# Nanobody variants against a phosphoglycerate mutase

The starting design was a 117-residue nanobody (VHH) that could not be placed reliably on its target, a phosphoglycerate mutase from Bacilli. All structures and all shifts in binding described here were computed, and none was checked by experiment.

Target sequence: MIKIVYLMRHGQTLFNELKKVQGWCDSPLTELGKEQARQARKYFQSQGIQFGQAYASTQERACDTLEIVCDLPYQRKKGLKEWNFGRFEGEPEFLNPALPYGDFFVYYGGESQEQLMQRMNDTMQAIMQEVNNDLPTLVVSHGAACRNFMRVWEEFAKTDTHQRLGNCCILKFAYEDEKFILLEIVNPNEAEKK

Starting design: EVQLVESGGGLVQPGGSLTLSCAASGFTFSDENMAWYRQAPGKKRELVAFISDEGRTIYMDSVKGRFTISRDNAKNSVYLQMNSLRAEDTAVYYCAAHWFEDFYVSWGQGTLVTVSS

Backbone model:
């Protein structure tokens, strides 16, 4: 059986606006962040999408985003948390090393890229294995979490993965035979883009 | 779509000067961090200079005092003034936009700088 899941990044937060490292720390959605979430909701409605179940990271910025996007009760999963940046949490973003980060943050009490990829994949697999209906699933997570999950399944992607994943971007996956097939990346907040 | 277009590369003698320019479009330029990277043949691409949206700058050690990164938010442009050029500065130079919250770097096409020995 083929299942559909929409993996989505939370809306803009204060730390996004201030350009501060935001992994396991948290800051509130901005007014723009809330509007971004409303635009994502309108996108799903315009596509006639009705979710059967919803999941979010345990971090409040993801929960608040989900609550704007849909009306379903949802489960919180620690495995959907952002990359843990350790002692870099709250520091200015320009202090970060060049990409890829690899093991850099392990030295500072955070996570490696491999650890993030593993826990995101394990969590997404568990979520999809417990889905027992034909309705799509909504999952709200974070920027690095979404990008690195996409990287785990890049060889099966049916769309270009070399693009930005802005606030409230939406990754549409088909789930079949324990594989995630990226079908589409949607940025609902790019209505004014040329 | 983010677009970064470099210009100003070319052939220059050791000790000479060159100014690289990068015109940006497809995003709110004044809100974003910008950088110049370079890649010499057979080497990894490396950060040369970084400028934040607020104008803070960072330089690699080998170019400090010789190179200056600047930005003009009215023209959506970032510049690299390169002085006292050396043979080791020969590389393709890339304009970059750093999307830290996306964990992504947008690149320009690159412009070749050759410092003749």

Residues are numbered sequentially along each chain, not by an antibody scheme. Each variant made one replacement in the reference, meaning the best nanobody up to that point.

## 1. Tyr104 to Met

When Tyr104 to Met was introduced into CDR3, predicted binding was essentially unchanged. Neither design had a dependable pose, but the tie suggested that a long, flexible side chain could stand in for the ring. The starting design remained the reference.

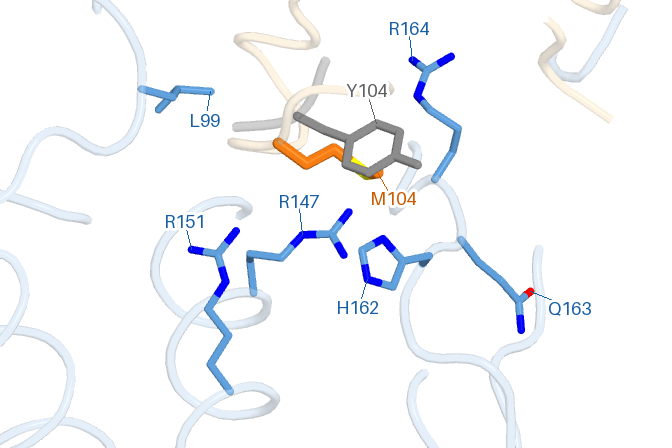
Tyr104 to Met, with the old side chain gray, the new one orange, and target Arg147, His162, Gln163 and Arg164 blue. The close-ups each come from a single predicted structure, whose polar contacts are dashed; the discussion ignores those that don't recur across predictions.

## 2. Tyr104 to Val

Per the model, Tyr104 to Val probably impaired recognition of the target, and tyrosine stayed. No contacts could be assigned. Since methionine was tolerated, the short, branched valine may have lacked reach.

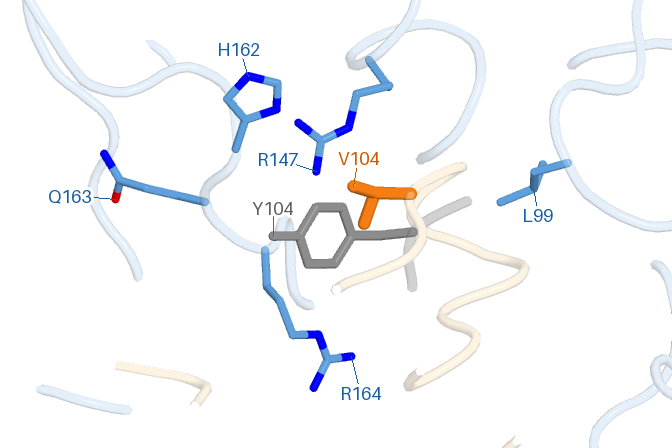
Tyr104 to Val, with target Arg147, His162, Gln163 and Arg164.

## 3. Ile58 to Val

Ile58 to Val, in CDR2, was predicted to make the binder neither tighter nor looser. Its placement stayed uncertain, leaving no visible role for the carbon that was trimmed away. The reference kept isoleucine.

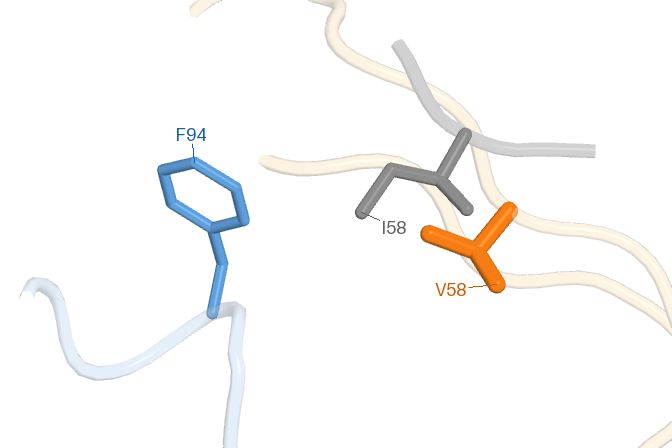
Ile58 to Val, with target Phe94.

## 4. Val105 to Ile

Val105 to Ile, in CDR3, appeared to have no effect on computed binding. Unlike the reference, this variant had a readable interface, with the isoleucine resting against target Leu99. Two aliphatic side chains suit each other, but the pairing brought no clear advantage and was not carried forward.

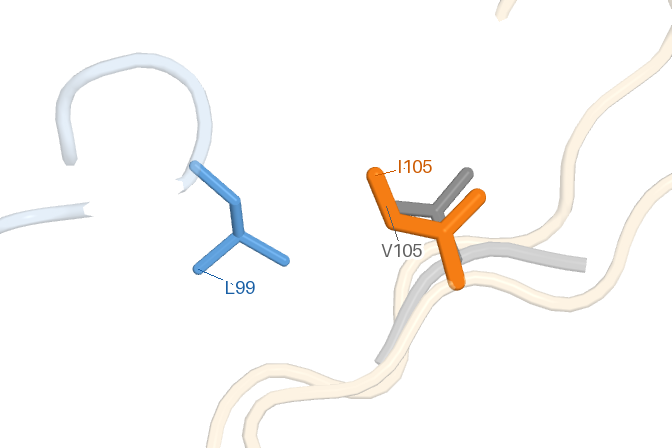
Val105 to Ile, with target Leu99.

## 5. Glu101 to Val

Introducing Glu101 to Val into CDR3 weakened predicted binding, so the reference stood. Neither design gave trustworthy contacts, although the loss of a negative charge was one possible cause.

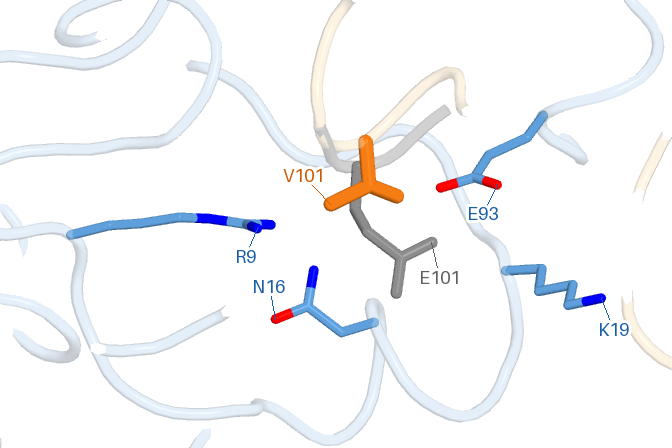
Glu101 to Val, with target Arg9, Asn16, Lys19 and Glu93.

## 6. Asp102 to Phe

According to the model, Asp102 to Phe probably harmed recognition, and it was dropped. A small CDR3 acid had become a bulky hydrophobic ring. Without a settled pose, the effects of size and charge could not be separated.

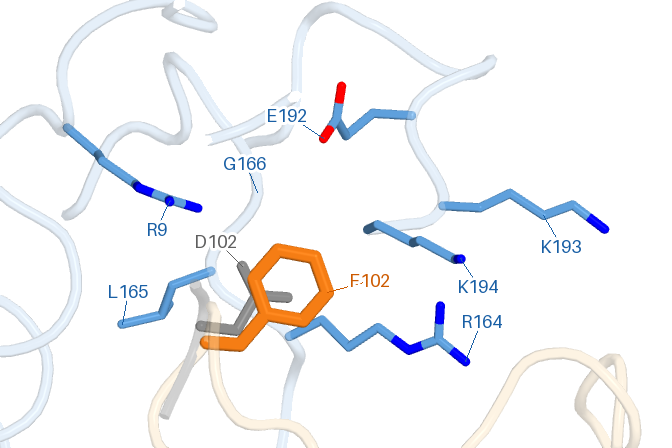
Asp102 to Phe, with target Arg9, Arg164, Leu165 and Gly166.

## 7. Asp102 to Asn

Asp102 to Asn likely made a looser binder in the prediction, and aspartate stayed. The pose was again unresolved. Asparagine keeps nearly the same shape while giving up the charge, which suggested that the charge itself mattered.

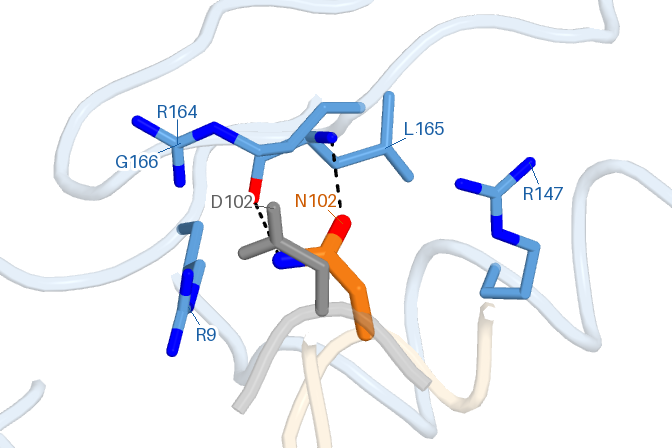
Asp102 to Asn, with target Arg9, Arg147, Arg164 and Leu165.

## 8. Asp31 to Trp

Asp31 to Trp, in CDR1, seemed to make no difference to modelled binding and was not kept. Contacts were unknown on both sides, but tolerance of so drastic a swap implied that this side chain contributed little.

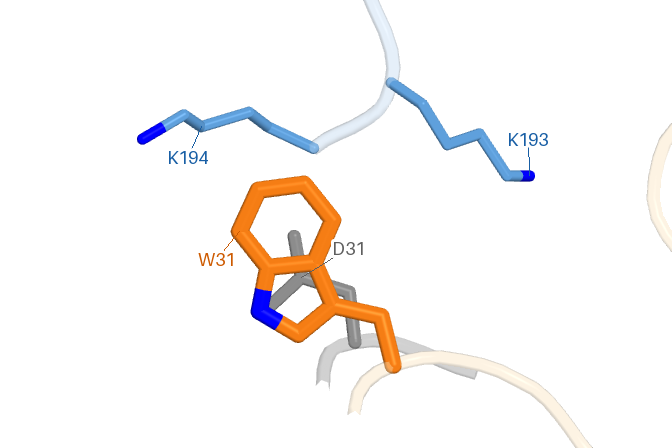
Asp31 to Trp, with target Lys193 and Lys194.

## 9. Asp102 to Tyr

When Asp102 to Tyr was introduced, predicted binding fell, and the variant was set aside. No reliable pose emerged. Tyrosine can form hydrogen bonds but is neutral, like phenylalanine and asparagine, so the result again pointed to a need for an acid.

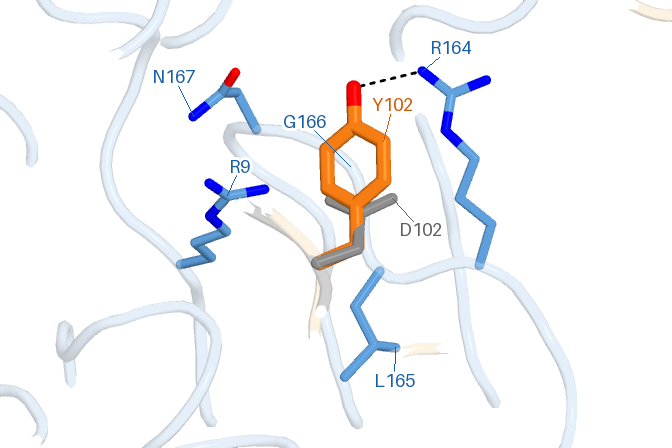
Asp102 to Tyr, with target Arg9, Arg164, Leu165 and Asn167.

## 10. Phe100 to Asn

Per the model, Phe100 to Asn probably left recognition intact. With neither design firmly placed, nothing structural explained why a small amide could replace this CDR3 ring. The reference kept phenylalanine.

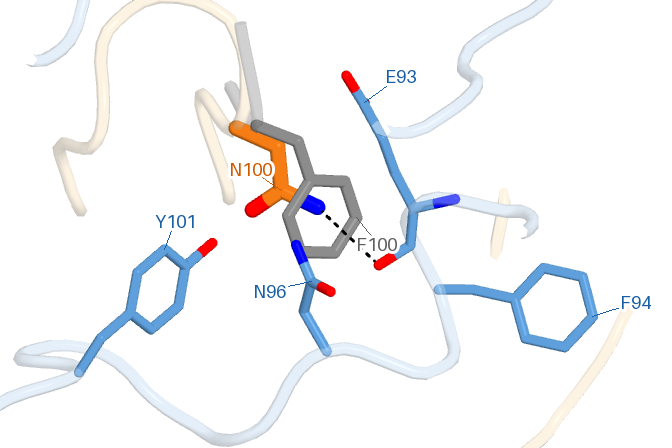
Phe100 to Asn, with target Glu93, Phe94, Asn96 and Tyr101.

## 11. Arg56 to Trp

Arg56 to Trp, in CDR2, was predicted to give a looser binder and was discarded. Losing the positive charge or adding a rigid ring could have been responsible; the poses were too uncertain to say.

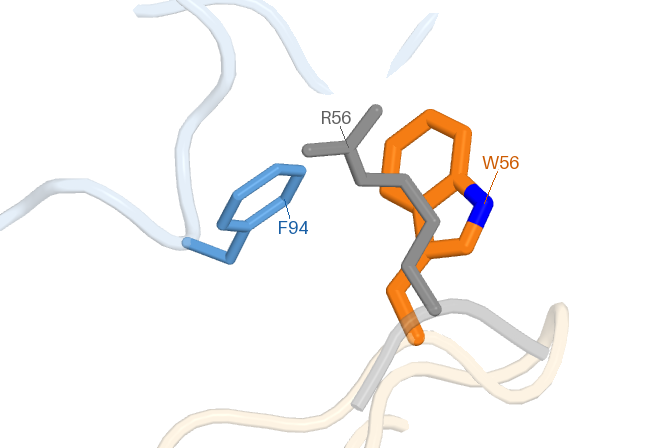
Arg56 to Trp, with target Phe94.

## 12. Glu101 to Asp

Glu101 to Asp appeared to improve computed binding, and the variant became the reference. Where the glutamate design had no settled position, binder Asp101 formed salt bridges with target Arg9 and Arg164. It also lay against Arg9 and hydrogen-bonded to it through its own backbone. Shortening the side chain by one carbon plausibly fitted the same charge better between these basic residues, consistent with the setback from uncharged valine.

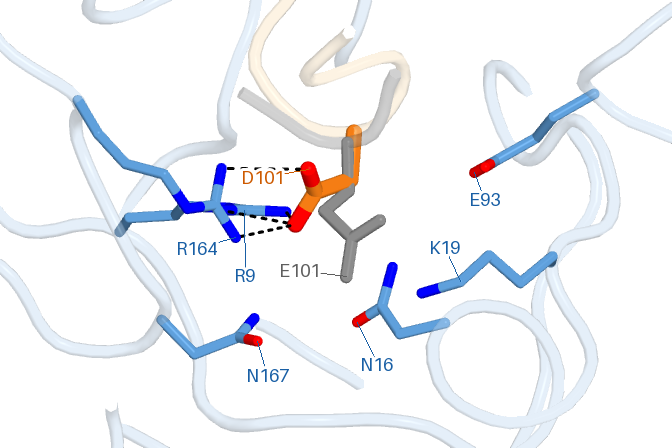
Glu101 to Asp, with target Arg9, Lys19, Glu93 and Arg164.

## 13. Asp102 to Ala

With Asp102 to Ala in the new reference, predicted binding was greatly weakened. The aspartate had formed salt bridges with target Arg147 and Arg164 and a hydrogen bond from its own backbone to Arg147. It had also touched target Leu165 and hydrogen-bonded to that residue's backbone. With alanine, the nanobody could no longer be placed reliably. The acid was retained and probably served as an anchor, which would explain why every neutral replacement here fared worse.

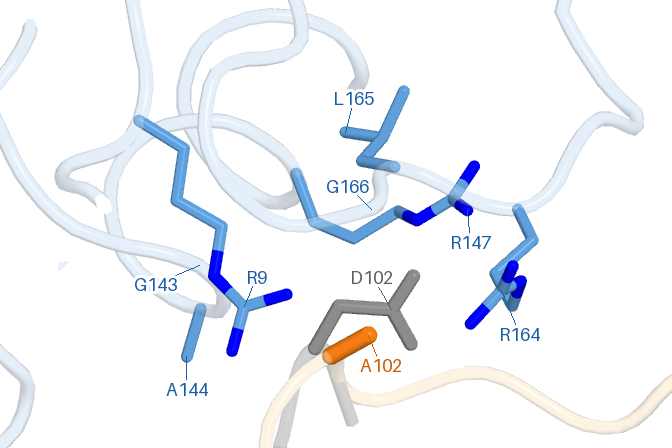
Asp102 to Ala, with target Arg147, Arg164 and Leu165.

## 14. Ile58 to Lys

In the model, Ile58 to Lys probably enhanced recognition, and it was carried forward. Isoleucine had simply leaned on target Phe94. Lysine kept that contact and added hydrogen bonds to the backbone of target Phe94 and Asn96, while elsewhere binder His98 came against target Leu99. Lysine's carbon chain presumably preserved the packing while its amine reached the loop's carbonyls, something neither isoleucine nor valine could do.

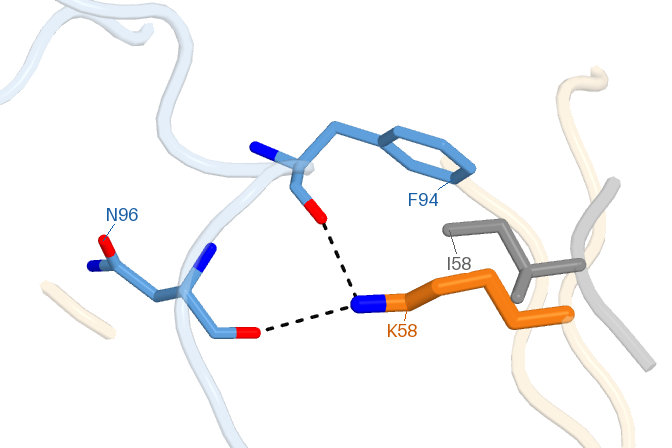
Ile58 to Lys, with target Phe94 and Asn96.

## 15. Asp102 to Glu

Asp102 to Glu likely made a tighter binder in the prediction, and this variant took over as the reference. Glutamate kept the salt bridge to target Arg164 and the hydrogen bonds to Arg147 and Leu165. It gave up the Arg147 salt bridge but extended its packing from Leu165 to Arg164 and Gly166.

Binder Phe103 also gained contact with target Gly143, whereas binder His98 parted from target Leu99 and binder Tyr104 lost a hydrogen bond to the backbone of target Gln163. The longer acid may have fitted this loop more snugly, though such mixed changes did not identify a single cause.

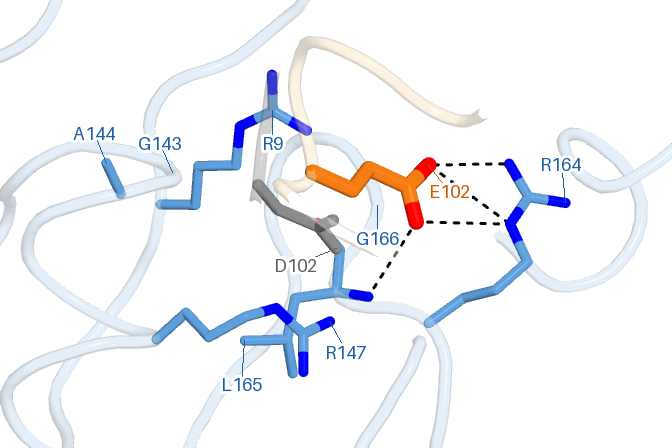
Asp102 to Glu, with target Arg147, Arg164, Leu165 and Gly166.

## 16. Asp101 to Trp

Asp101 to Trp appeared to impair modelled binding severely, and aspartate stayed. The hydrogen bond from the binder's backbone to target Arg9 survived, but the salt bridge and packing with that arginine were lost. The ring lay instead against target Asn16, Lys20, Val21 and Gln22. As with valine, a hydrophobic side chain seemed a poor substitute for the charge.

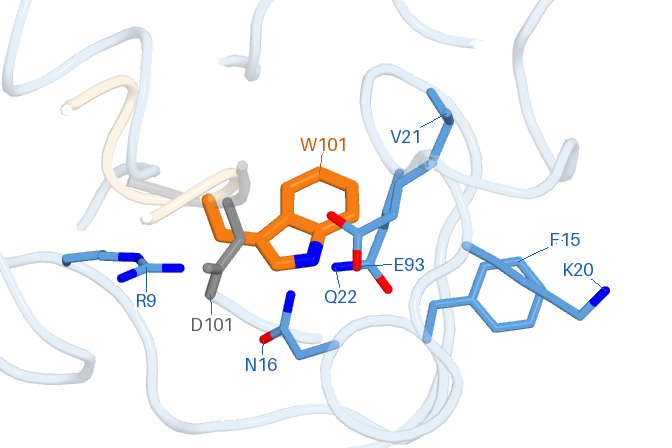
Asp101 to Trp, with target Arg9, Asn16, Lys20, Val21 and Gln22.

## 17. His98 to Val

When His98 to Val was introduced into CDR3, predicted binding improved, and the replacement was kept. Histidine had made no consistent target contact in the reference, and valine only grazed target Leu99. Elsewhere, framework Leu47 met target Ala98, and binder Val105 met target Leu99. Binder Asp101, Glu102 and Phe103 lost their packing against target Arg9, Gly166 and Gly143, respectively. Valine's own contact explained little, so it may have acted by adjusting how CDR3 sat.

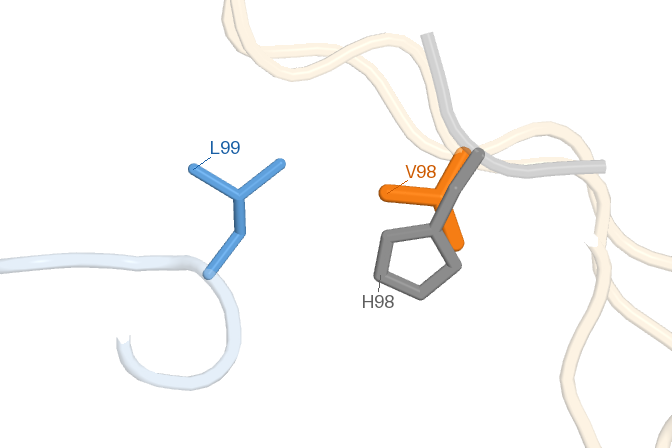
His98 to Val, with target Leu99.

## The best design and what the target wants

The best design was variant 17, which combined Ile58 to Lys, His98 to Val, Glu101 to Asp and Asp102 to Glu. It was predicted to bind far better than the start, with a confidently modelled interface.

Final design: EVQLVESGGGLVQPGGSLTLSCAASGFTFSDENMAWYRQAPGKKRELVAFISDEGRTKYMDSVKGRFTISRDNAKNSVYLQMNSLRAEDTAVYYCAAVWFDEFYVSWGQGTLVTVSS

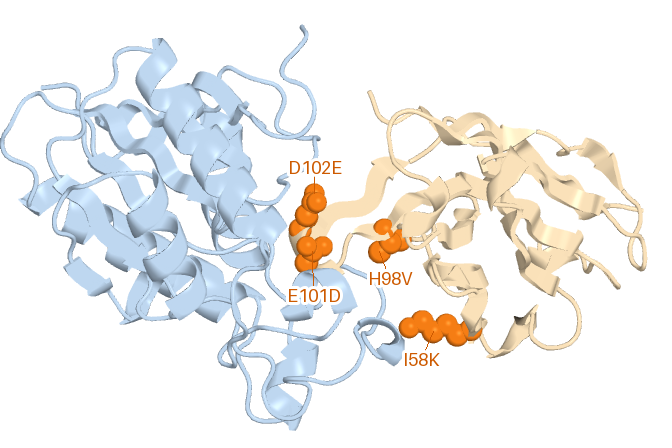
The whole final complex, with the target pale blue, the binder pale orange, and side chains that differ from the start as orange spheres.

Above all, the predictions favored two CDR3 acids facing the target's arginines: aspartate at binder position 101 for Arg9, and glutamate at 102 for Arg164 and the neighboring backbone. Length mattered in opposite directions at the two positions, and every neutral replacement at either fared worse. Asp101 was favored even though it ended up near the like charge of target Glu93.

Aromatic residues surrounded this pair. Binder Phe103 nestled among target residues including Trp83, Leu99, Pro100, Tyr101 and Ala144, and binder Trp99 lay against target Arg164; neither was varied. Binder Tyr104 ran along target Arg147 and His162 to Arg164, and binder Phe100 met target Glu93, Asn96, Leu99 and Tyr101. Methionine was tolerated at 104 and asparagine at 100, but both were tested only in the poorly placed starting design.

Along the target's stretch from Phe94 to Leu99, the predictions favored a lysine at binder position 58 that could both pack and hydrogen-bond, and valine over histidine at 98, while valine and isoleucine did about equally well at 105. They argued against tryptophan at 56, valine at 104 and, most strongly, removing the negative charge at 101 or 102.